Interviewer: This site on an AsnC family transcriptional regulator from Gammaproteobacteria mixes charged helical surface, hydrophobic side chains and a strand with backbone groups available for hydrogen bonding. How does one nanobody satisfy all three?

The target sequence: MDNFDLEILDRLQRNSRITTETLGIEIGLSATAVQRRIKKLKETGIIDKEIAVVNEAKLGSAVTVIIEVAMKRGGTDVIDAFQKKTQSFNCVQQCYYVAGENDFILIVKADSLQHYEEITRDLLLNDKNIHKFYSNIAMQNVKVGLEYPIRKDKRTIT

The starting nanobody: QVQLQESGGGLVQAGGSLRLSCAASGYISSILIMAWYRQAPGKEREFVAAIFSDGSTTYADSVKGRFTISRDNAKNTVYLQMNSLKPEDTAVYYCAAWILQGFRIEQYWGQGTQVTVSS

A model of the two together, with the target as the first chain:
Amino acid sequence: MDNFDLEILDRLQRNSRITTETLGIEIGLSATAVQRRIKKLKETGIIDKEIAVVNEAKLGSAVTVIIEVAMKRGGTDVIDAFQKKTQSFNCVQQCYYVAGENDFILIVKADSLQHYEEITRDLLLNDKNIHKFYSNIAMQNVKVGLEYPIRKDKRTIT
Amino acid sequence: QVQLQESGGGLVQAGGSLRLSCAASGYISSILIMAWYRQAPGKEREFVAAIFSDGSTTYADSVKGRFTISRDNAKNTVYLQMNSLKPEDTAVYYCAAWILQGFRIEQYWGQGTQVTVSS
């Protein structure tokens, strides 16, 4: 992995539809060299997936709910079971296994508070391994993204 | 600030009935979910029944057909009608509510009421 690969990754995170020609002009490589490097980054799994980001506000009102979940105990079986369950729920956009008083933080996309109630019915209320859960409704999505901050030179700190 | 108060527990013979009540008091803006849980001696607390803001209900398999949850929104009260009681239903029954307070949905618990079913 060299600085050219880092430059490619940084730009692809912002626009994965950029042409290899345009990207090559921007970073100082031929289109062919960029193409070869992108192929390798995908083959090695450094580029994990490519997806479209949906503007949820244009599809209608959505409610983002941040749910904190505390499990009754922390055994590997209990933690693994909850992780697998959250992966099967499309409304759970993100799930983090965290240190602290709670075990999981979920980012949930619901259509309404009524839909939130349905989610709690299916996901949380009758799960015998959950001690408690509570939720915060996001007032505003101030900054939401999956971009990883790429560092190209350790001696340049900005 | 928010208090949940259970009532209606007691001693009853197998096959009998009890009706539990749980009244919510204090500053309450919007109750989304009211539920009953129970805890038998030496056992973990388990879900019994819930009622949602639209009146829909859900029940644990062990109580379906015997227990009925209902609510009176004007009184902020939830009820649990328990019929065909079995010794296995013996537990402390806890009321729970999820209440929207500003932008946070908080969970509240009552102190519990004892239900004892003798054979």

Designer: It has to cover the oily patches while giving any polar group it buries a partner. All the structures and outcomes here are computed, with designs judged at their predicted interface, and none is measured. Numbering runs sequentially along each chain and follows no antibody scheme.

Interviewer: Does M34->Y, in the binder's CDR1, make predicted binding less effective?

Designer: No, it is predicted to be more effective, and this variant becomes the running best. Neither methionine nor tyrosine makes a steady contact with the target here, so the contacts don't explain the gain.

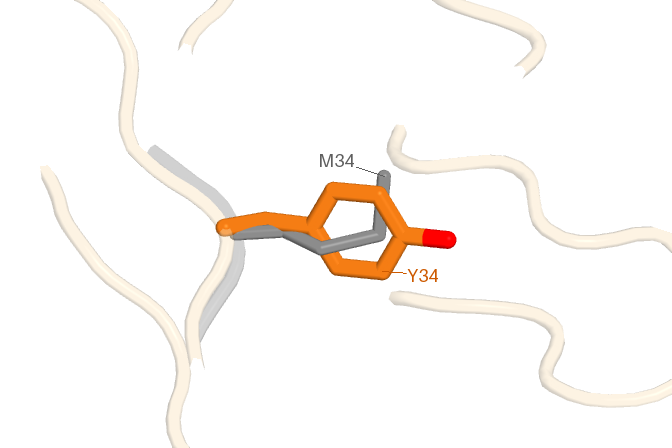
M34->Y, with the old side chain gray and the new one orange; target residues, blue in close-ups, are too distant to appear here. These views use one predicted model apiece and draw its polar contacts as dashes; the description keeps to bonds found in a majority of the models.

Interviewer: True or false: the W98->Q variant, altered in CDR3, and the running best are predicted to bind about equally.

Designer: False; predicted binding is far worse. The binder's W98 rests against the target's L125 and F133, and with glutamine no reliable bound arrangement emerges. A smaller, polar amide probably cannot cover that hydrophobic patch as the broad indole ring does.

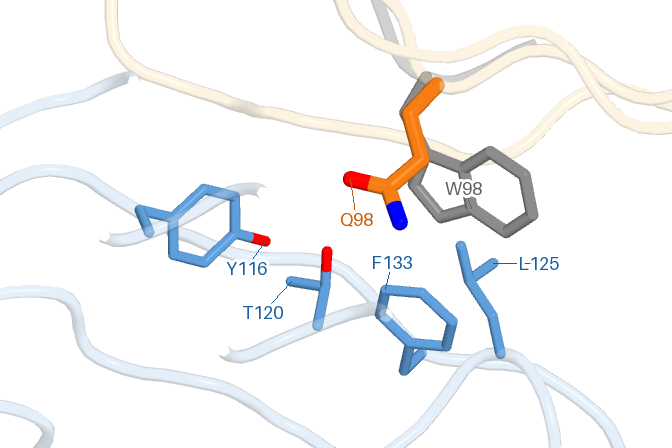
W98->Q beside target residues Y116, T120, L125 and F133.

Interviewer: Is S53->G, in CDR2, likely to gain or lose affinity?

Designer: It is expected to lose a great deal. The binder's S53 hydrogen-bonds to the target's E117 through both backbone and side chain, whereas the glycine variant cannot be placed with confidence. Glycine removes the hydroxyl and may also loosen the loop that presents the backbone.

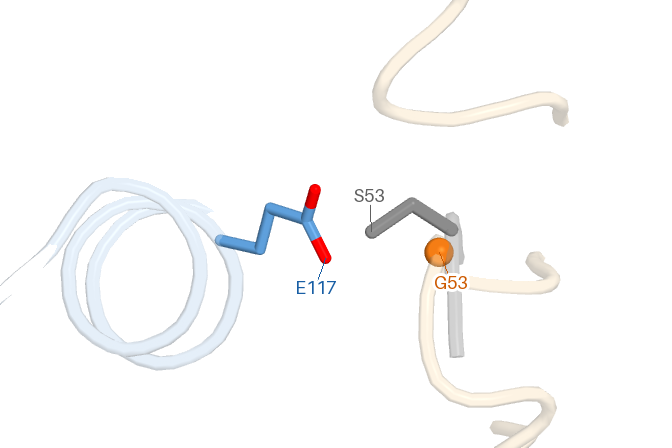
S53->G with the target's E117.

Interviewer: Do F52->R in CDR2, plus F103->Y and I105->T in CDR3, weaken modelled binding?

Designer: Yes, greatly, and the modelled complex becomes uncertain. The binder's F52 lies against the target's E117, R121 and L125. Its F103 and I105 form backbone hydrogen bonds with the target strand at I137 and S135, while their side chains cover Y116, I137 and M139 between them. Each replacement adds polarity at a packed position, which may be the trouble, but this variant cannot separate their effects.

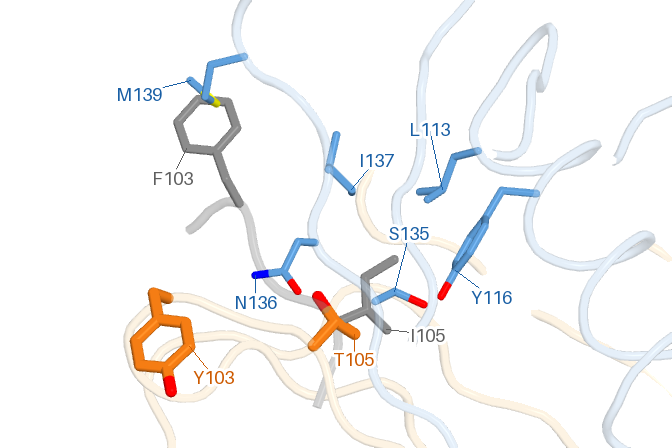
I105->T and F103->Y near target residues Y116, S135, I137 and M139.

Interviewer: Suppose I claim that L32->V and I33->H in CDR1, with A50->S in CDR2, leave predicted binding about the same.

Designer: That is false; the prediction is far worse. In the running best, binder residues L32 and I33 touch the target's E117, and A50 just grazes its L125. The variant has no dependable placement. Shortening one nonpolar side chain and making the others polar may spoil the fit, though no single replacement can be blamed.

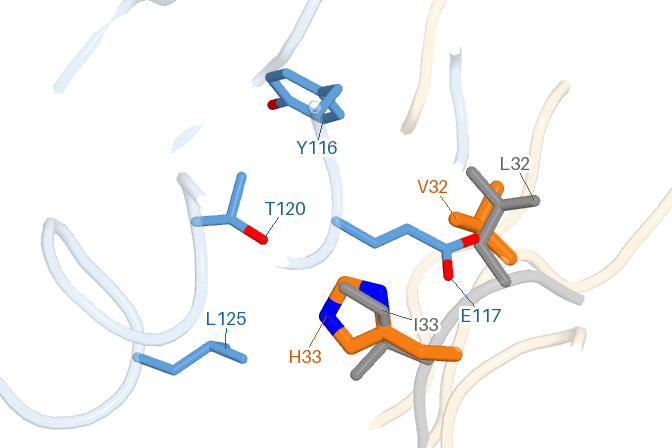
I33->H and L32->V near target residues Y116, E117, T120 and L125.

Interviewer: Assess S30->K, T58->Y and Q101->N, one in each CDR. Is affinity likely to rise or fall?

Designer: It is predicted to rise substantially, and all three join Y34 in the running best. Binder positions 30 and 101 have no steady target contact before or after. Y58 lies against the target's R121, as threonine does, while the binder's S56 loses its hydrogen bond to that arginine. An aromatic ring offers arginine a broader surface, so Y58 is a plausible contributor, but its effect is not isolated.

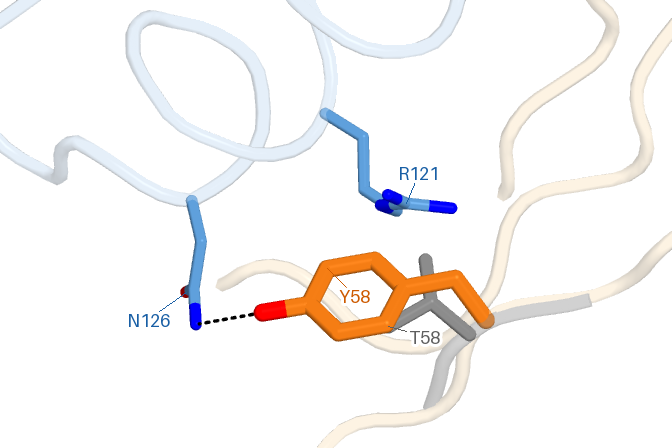
T58->Y with target residues R121 and N126.

Interviewer: Does Q107->I, in CDR3, render the binder less effective in the prediction?

Designer: Yes, much less effective, as modelled. The binder's Q107 leans on the target's K132 and hydrogen-bonds to the backbone of F133. Isoleucine's side chain cannot make that bond, which may be why the variant finds no convincing position on the target.

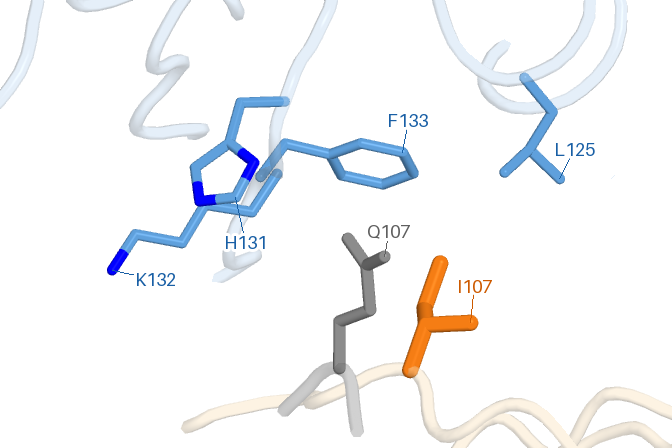
Q107->I among target residues L125, H131, K132 and F133.

Interviewer: True or false: with F52->R alone, computed binding about matches the running best.

Designer: False; computed binding is far poorer. Phenylalanine's packing against the target's E117, R121 and L125 gives way to an uncertain complex. Arginine might look like a partner for E117, but it would also bring positive charge near R121 and suit L125 poorly. This replacement is damaging by itself, at least in the current background.

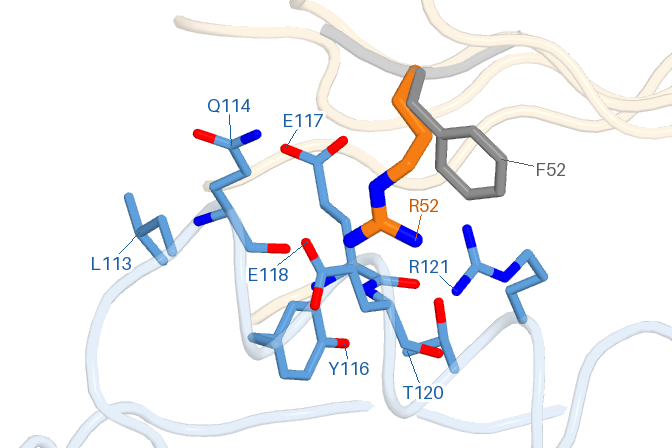
F52->R, with the variant overlaid on the earlier design's pose, near target residues E117, E118, T120 and R121.

Interviewer: Would K30->S, Y34->M and Y58->T together be expected to gain or lose affinity?

Designer: They are expected to lose heavily. Binder positions 30 and 34 still lack steady contacts, and T58 only brushes the target's R121, where tyrosine packs against it. That fits a role for the ring without proving one. Since N101 is the only change left from the start, it apparently cannot sustain the improvement alone.

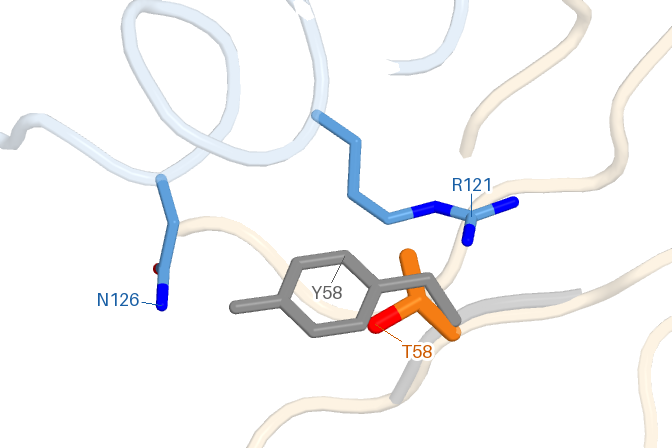
Y58->T with target residues R121 and N126.

Interviewer: Does F52->N reduce predicted binding?

Designer: Yes, the predicted drop is large. The ring that contacts the target's E117, R121 and L125 is gone, and no trustworthy arrangement remains. Asparagine is neutral, so charge repulsion cannot explain both this result and the arginine one. Lost aromatic, nonpolar surface is the likelier common cause.

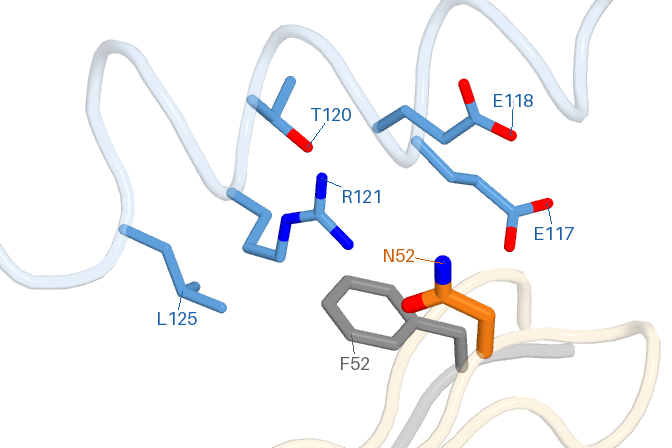
F52->N near target residues E117, R121 and L125.

Interviewer: My claim is that the S53->L variant and the running best are modelled to bind about equally. True or false?

Designer: False; it is modelled to bind far worse. Leucine makes only glancing contact with the target's E117, and serine's side-chain and backbone hydrogen bonds both disappear. A bulky hydrocarbon seems a poor substitute for a hydroxyl beside that carboxylate.

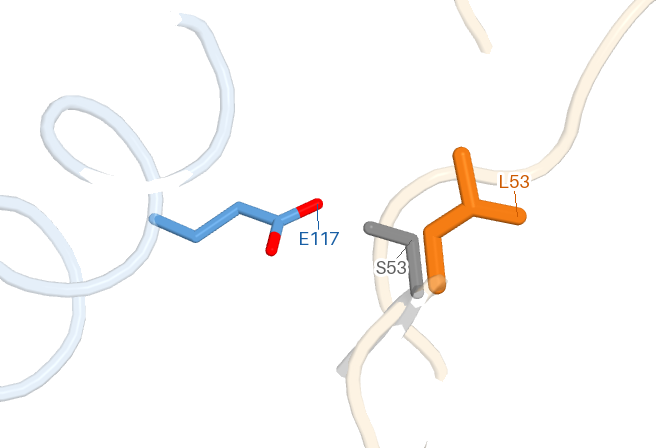
S53->L with the target's E117.

Interviewer: Assess F52->I, S53->G and Y58->F, all in CDR2. Gain or loss?

Designer: A large predicted loss of affinity, with the binding geometry unresolved. The variant removes the ring beside the target's L125, the serine hydroxyl bonded to E117, and the hydroxyl of the tyrosine lying on R121. S53->G is already harmful alone, so this says little about whether I52 or F58 could be tolerated.

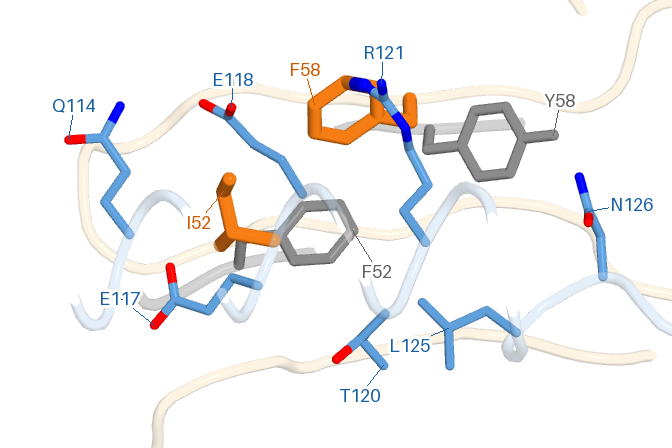
F52->I and Y58->F near target residues E117, R121, L125 and N126.

Interviewer: Does Y58->K, combined with E106->P and Q107->D in CDR3, make computed binding less effective?

Designer: Yes, far less, and the computed placement is unreliable. In the running best, Y58 meets the target's R121, E106 its Y134, and Q107 its K132 and F133. Lysine could repel R121, proline could distort CDR3, and aspartate is shorter than glutamine and lacks its hydrogen-bond donor. Any of these might contribute.

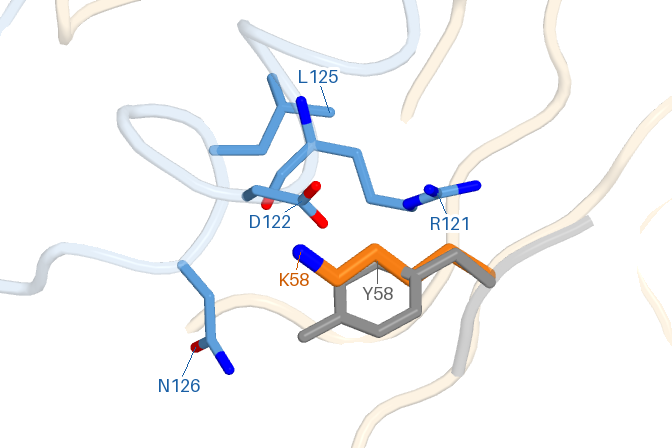
Y58->K, with the variant overlaid on the earlier design's pose, near target residues R121, D122, L125 and N126.

Interviewer: True or false: S53->R leaves expected binding about level with the running best.

Designer: False; expected binding is far weaker. Serine's hydrogen bonds to the target's E117 give way to no well-defined complex, despite arginine's complementary charge. Taken with glycine and leucine, this suggests that the position needs a small side chain that can hydrogen-bond at short range.

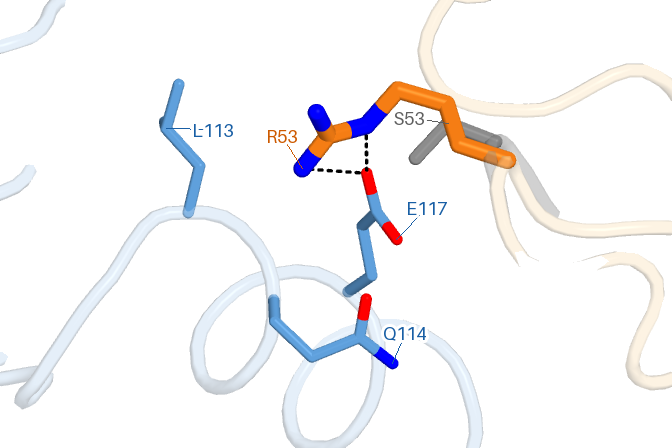
S53->R near target residues L113, Q114 and E117.

Interviewer: Is I33->R, in CDR1, likely to gain or lose affinity?

Designer: It is predicted to lose a lot. Isoleucine's packing against the target's E117 is exchanged for a hydrogen bond to T120, and the binder's L32 gains contact with the target's L113 and E117. However, the binder's D54 now sits near the target's E118, another negative charge. That repulsion, or the cost of partly burying arginine, may outweigh the new contacts.

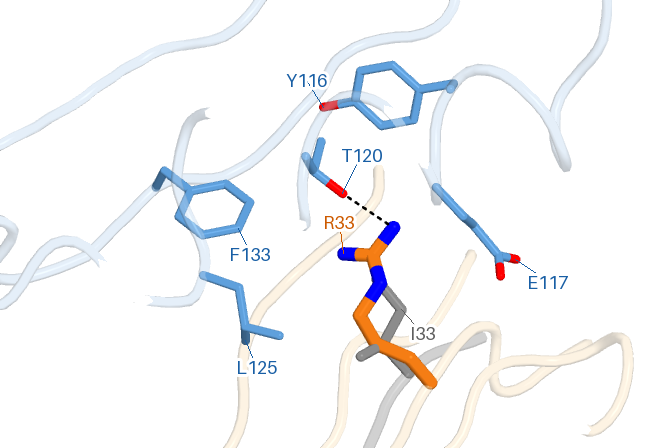
I33->R among target residues Y116, E117, T120, L125 and F133.

Interviewer: Do L32->F and I33->L in CDR1, with I105->V in CDR3, lessen predicted binding?

Designer: Yes, sharply, and the prediction settles on no clear arrangement. In the running best, L32 skims the target's E117, I33 rests against it, and I105 fits against the target's Y116, S135 and I137. All three replacements stay hydrophobic, so size and branching probably matter, though I cannot say at which position.

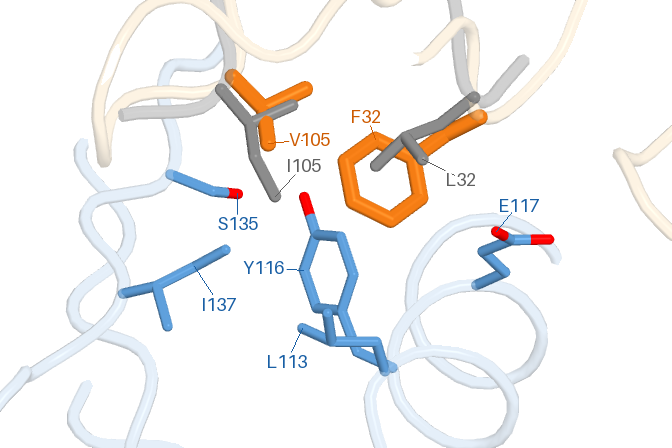
I105->V and L32->F near target residues L113, Y116, E117, S135 and I137.

Interviewer: Which design comes out best overall?

Designer: The one carrying S30->K, M34->Y, T58->Y and Q101->N. It is predicted to bind far better than the start, with moderate confidence in the modelled interface.

Its sequence: QVQLQESGGGLVQAGGSLRLSCAASGYISKILIYAWYRQAPGKEREFVAAIFSDGSTYYADSVKGRFTISRDNAKNTVYLQMNSLKPEDTAVYYCAAWILNGFRIEQYWGQGTQVTVSS

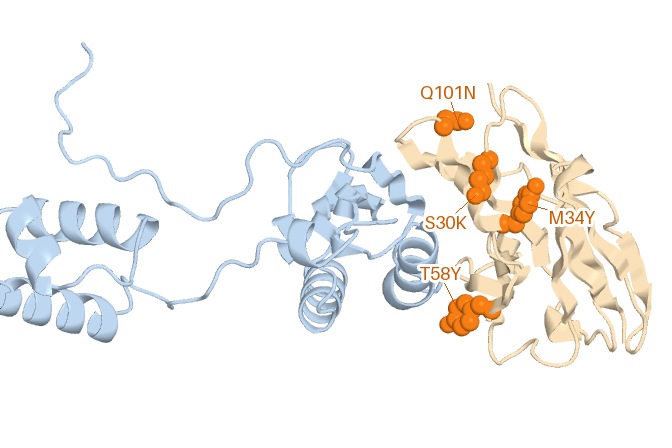
The whole final complex, with the target pale blue, the binder pale orange and the side chains that differ from the start as orange spheres.

Interviewer: So what does this target want from a binder?

Designer: The predictions favor aromatic side chains at binder positions 52 and 98, covering the target's L125 and its neighbors, and a small hydroxyl-bearing serine at 53 for the target's E117. The best design also places I33 against E117 and Y58 against R121, with framework residues Y37 and F47 meeting L125. Tyrosine at binder position 34 helps without steady contact.

Along the target strand, they favor keeping CDR3's backbone pairing through hydrophobic F103 and I105, although the evidence there comes from combined replacements. They also favor the binder's Q107, whose amide reaches the backbone of the target's F133.

They argue against polar replacements for the rings at 52 and 98, against removing or enlarging the side chain at 53, and against losing the amide at 107. Arginine at 33, 52 or 53 fares poorly despite the target's nearby E117, so at this site the predictions favor close fit and well-placed hydrogen bonds over simply adding an opposite charge.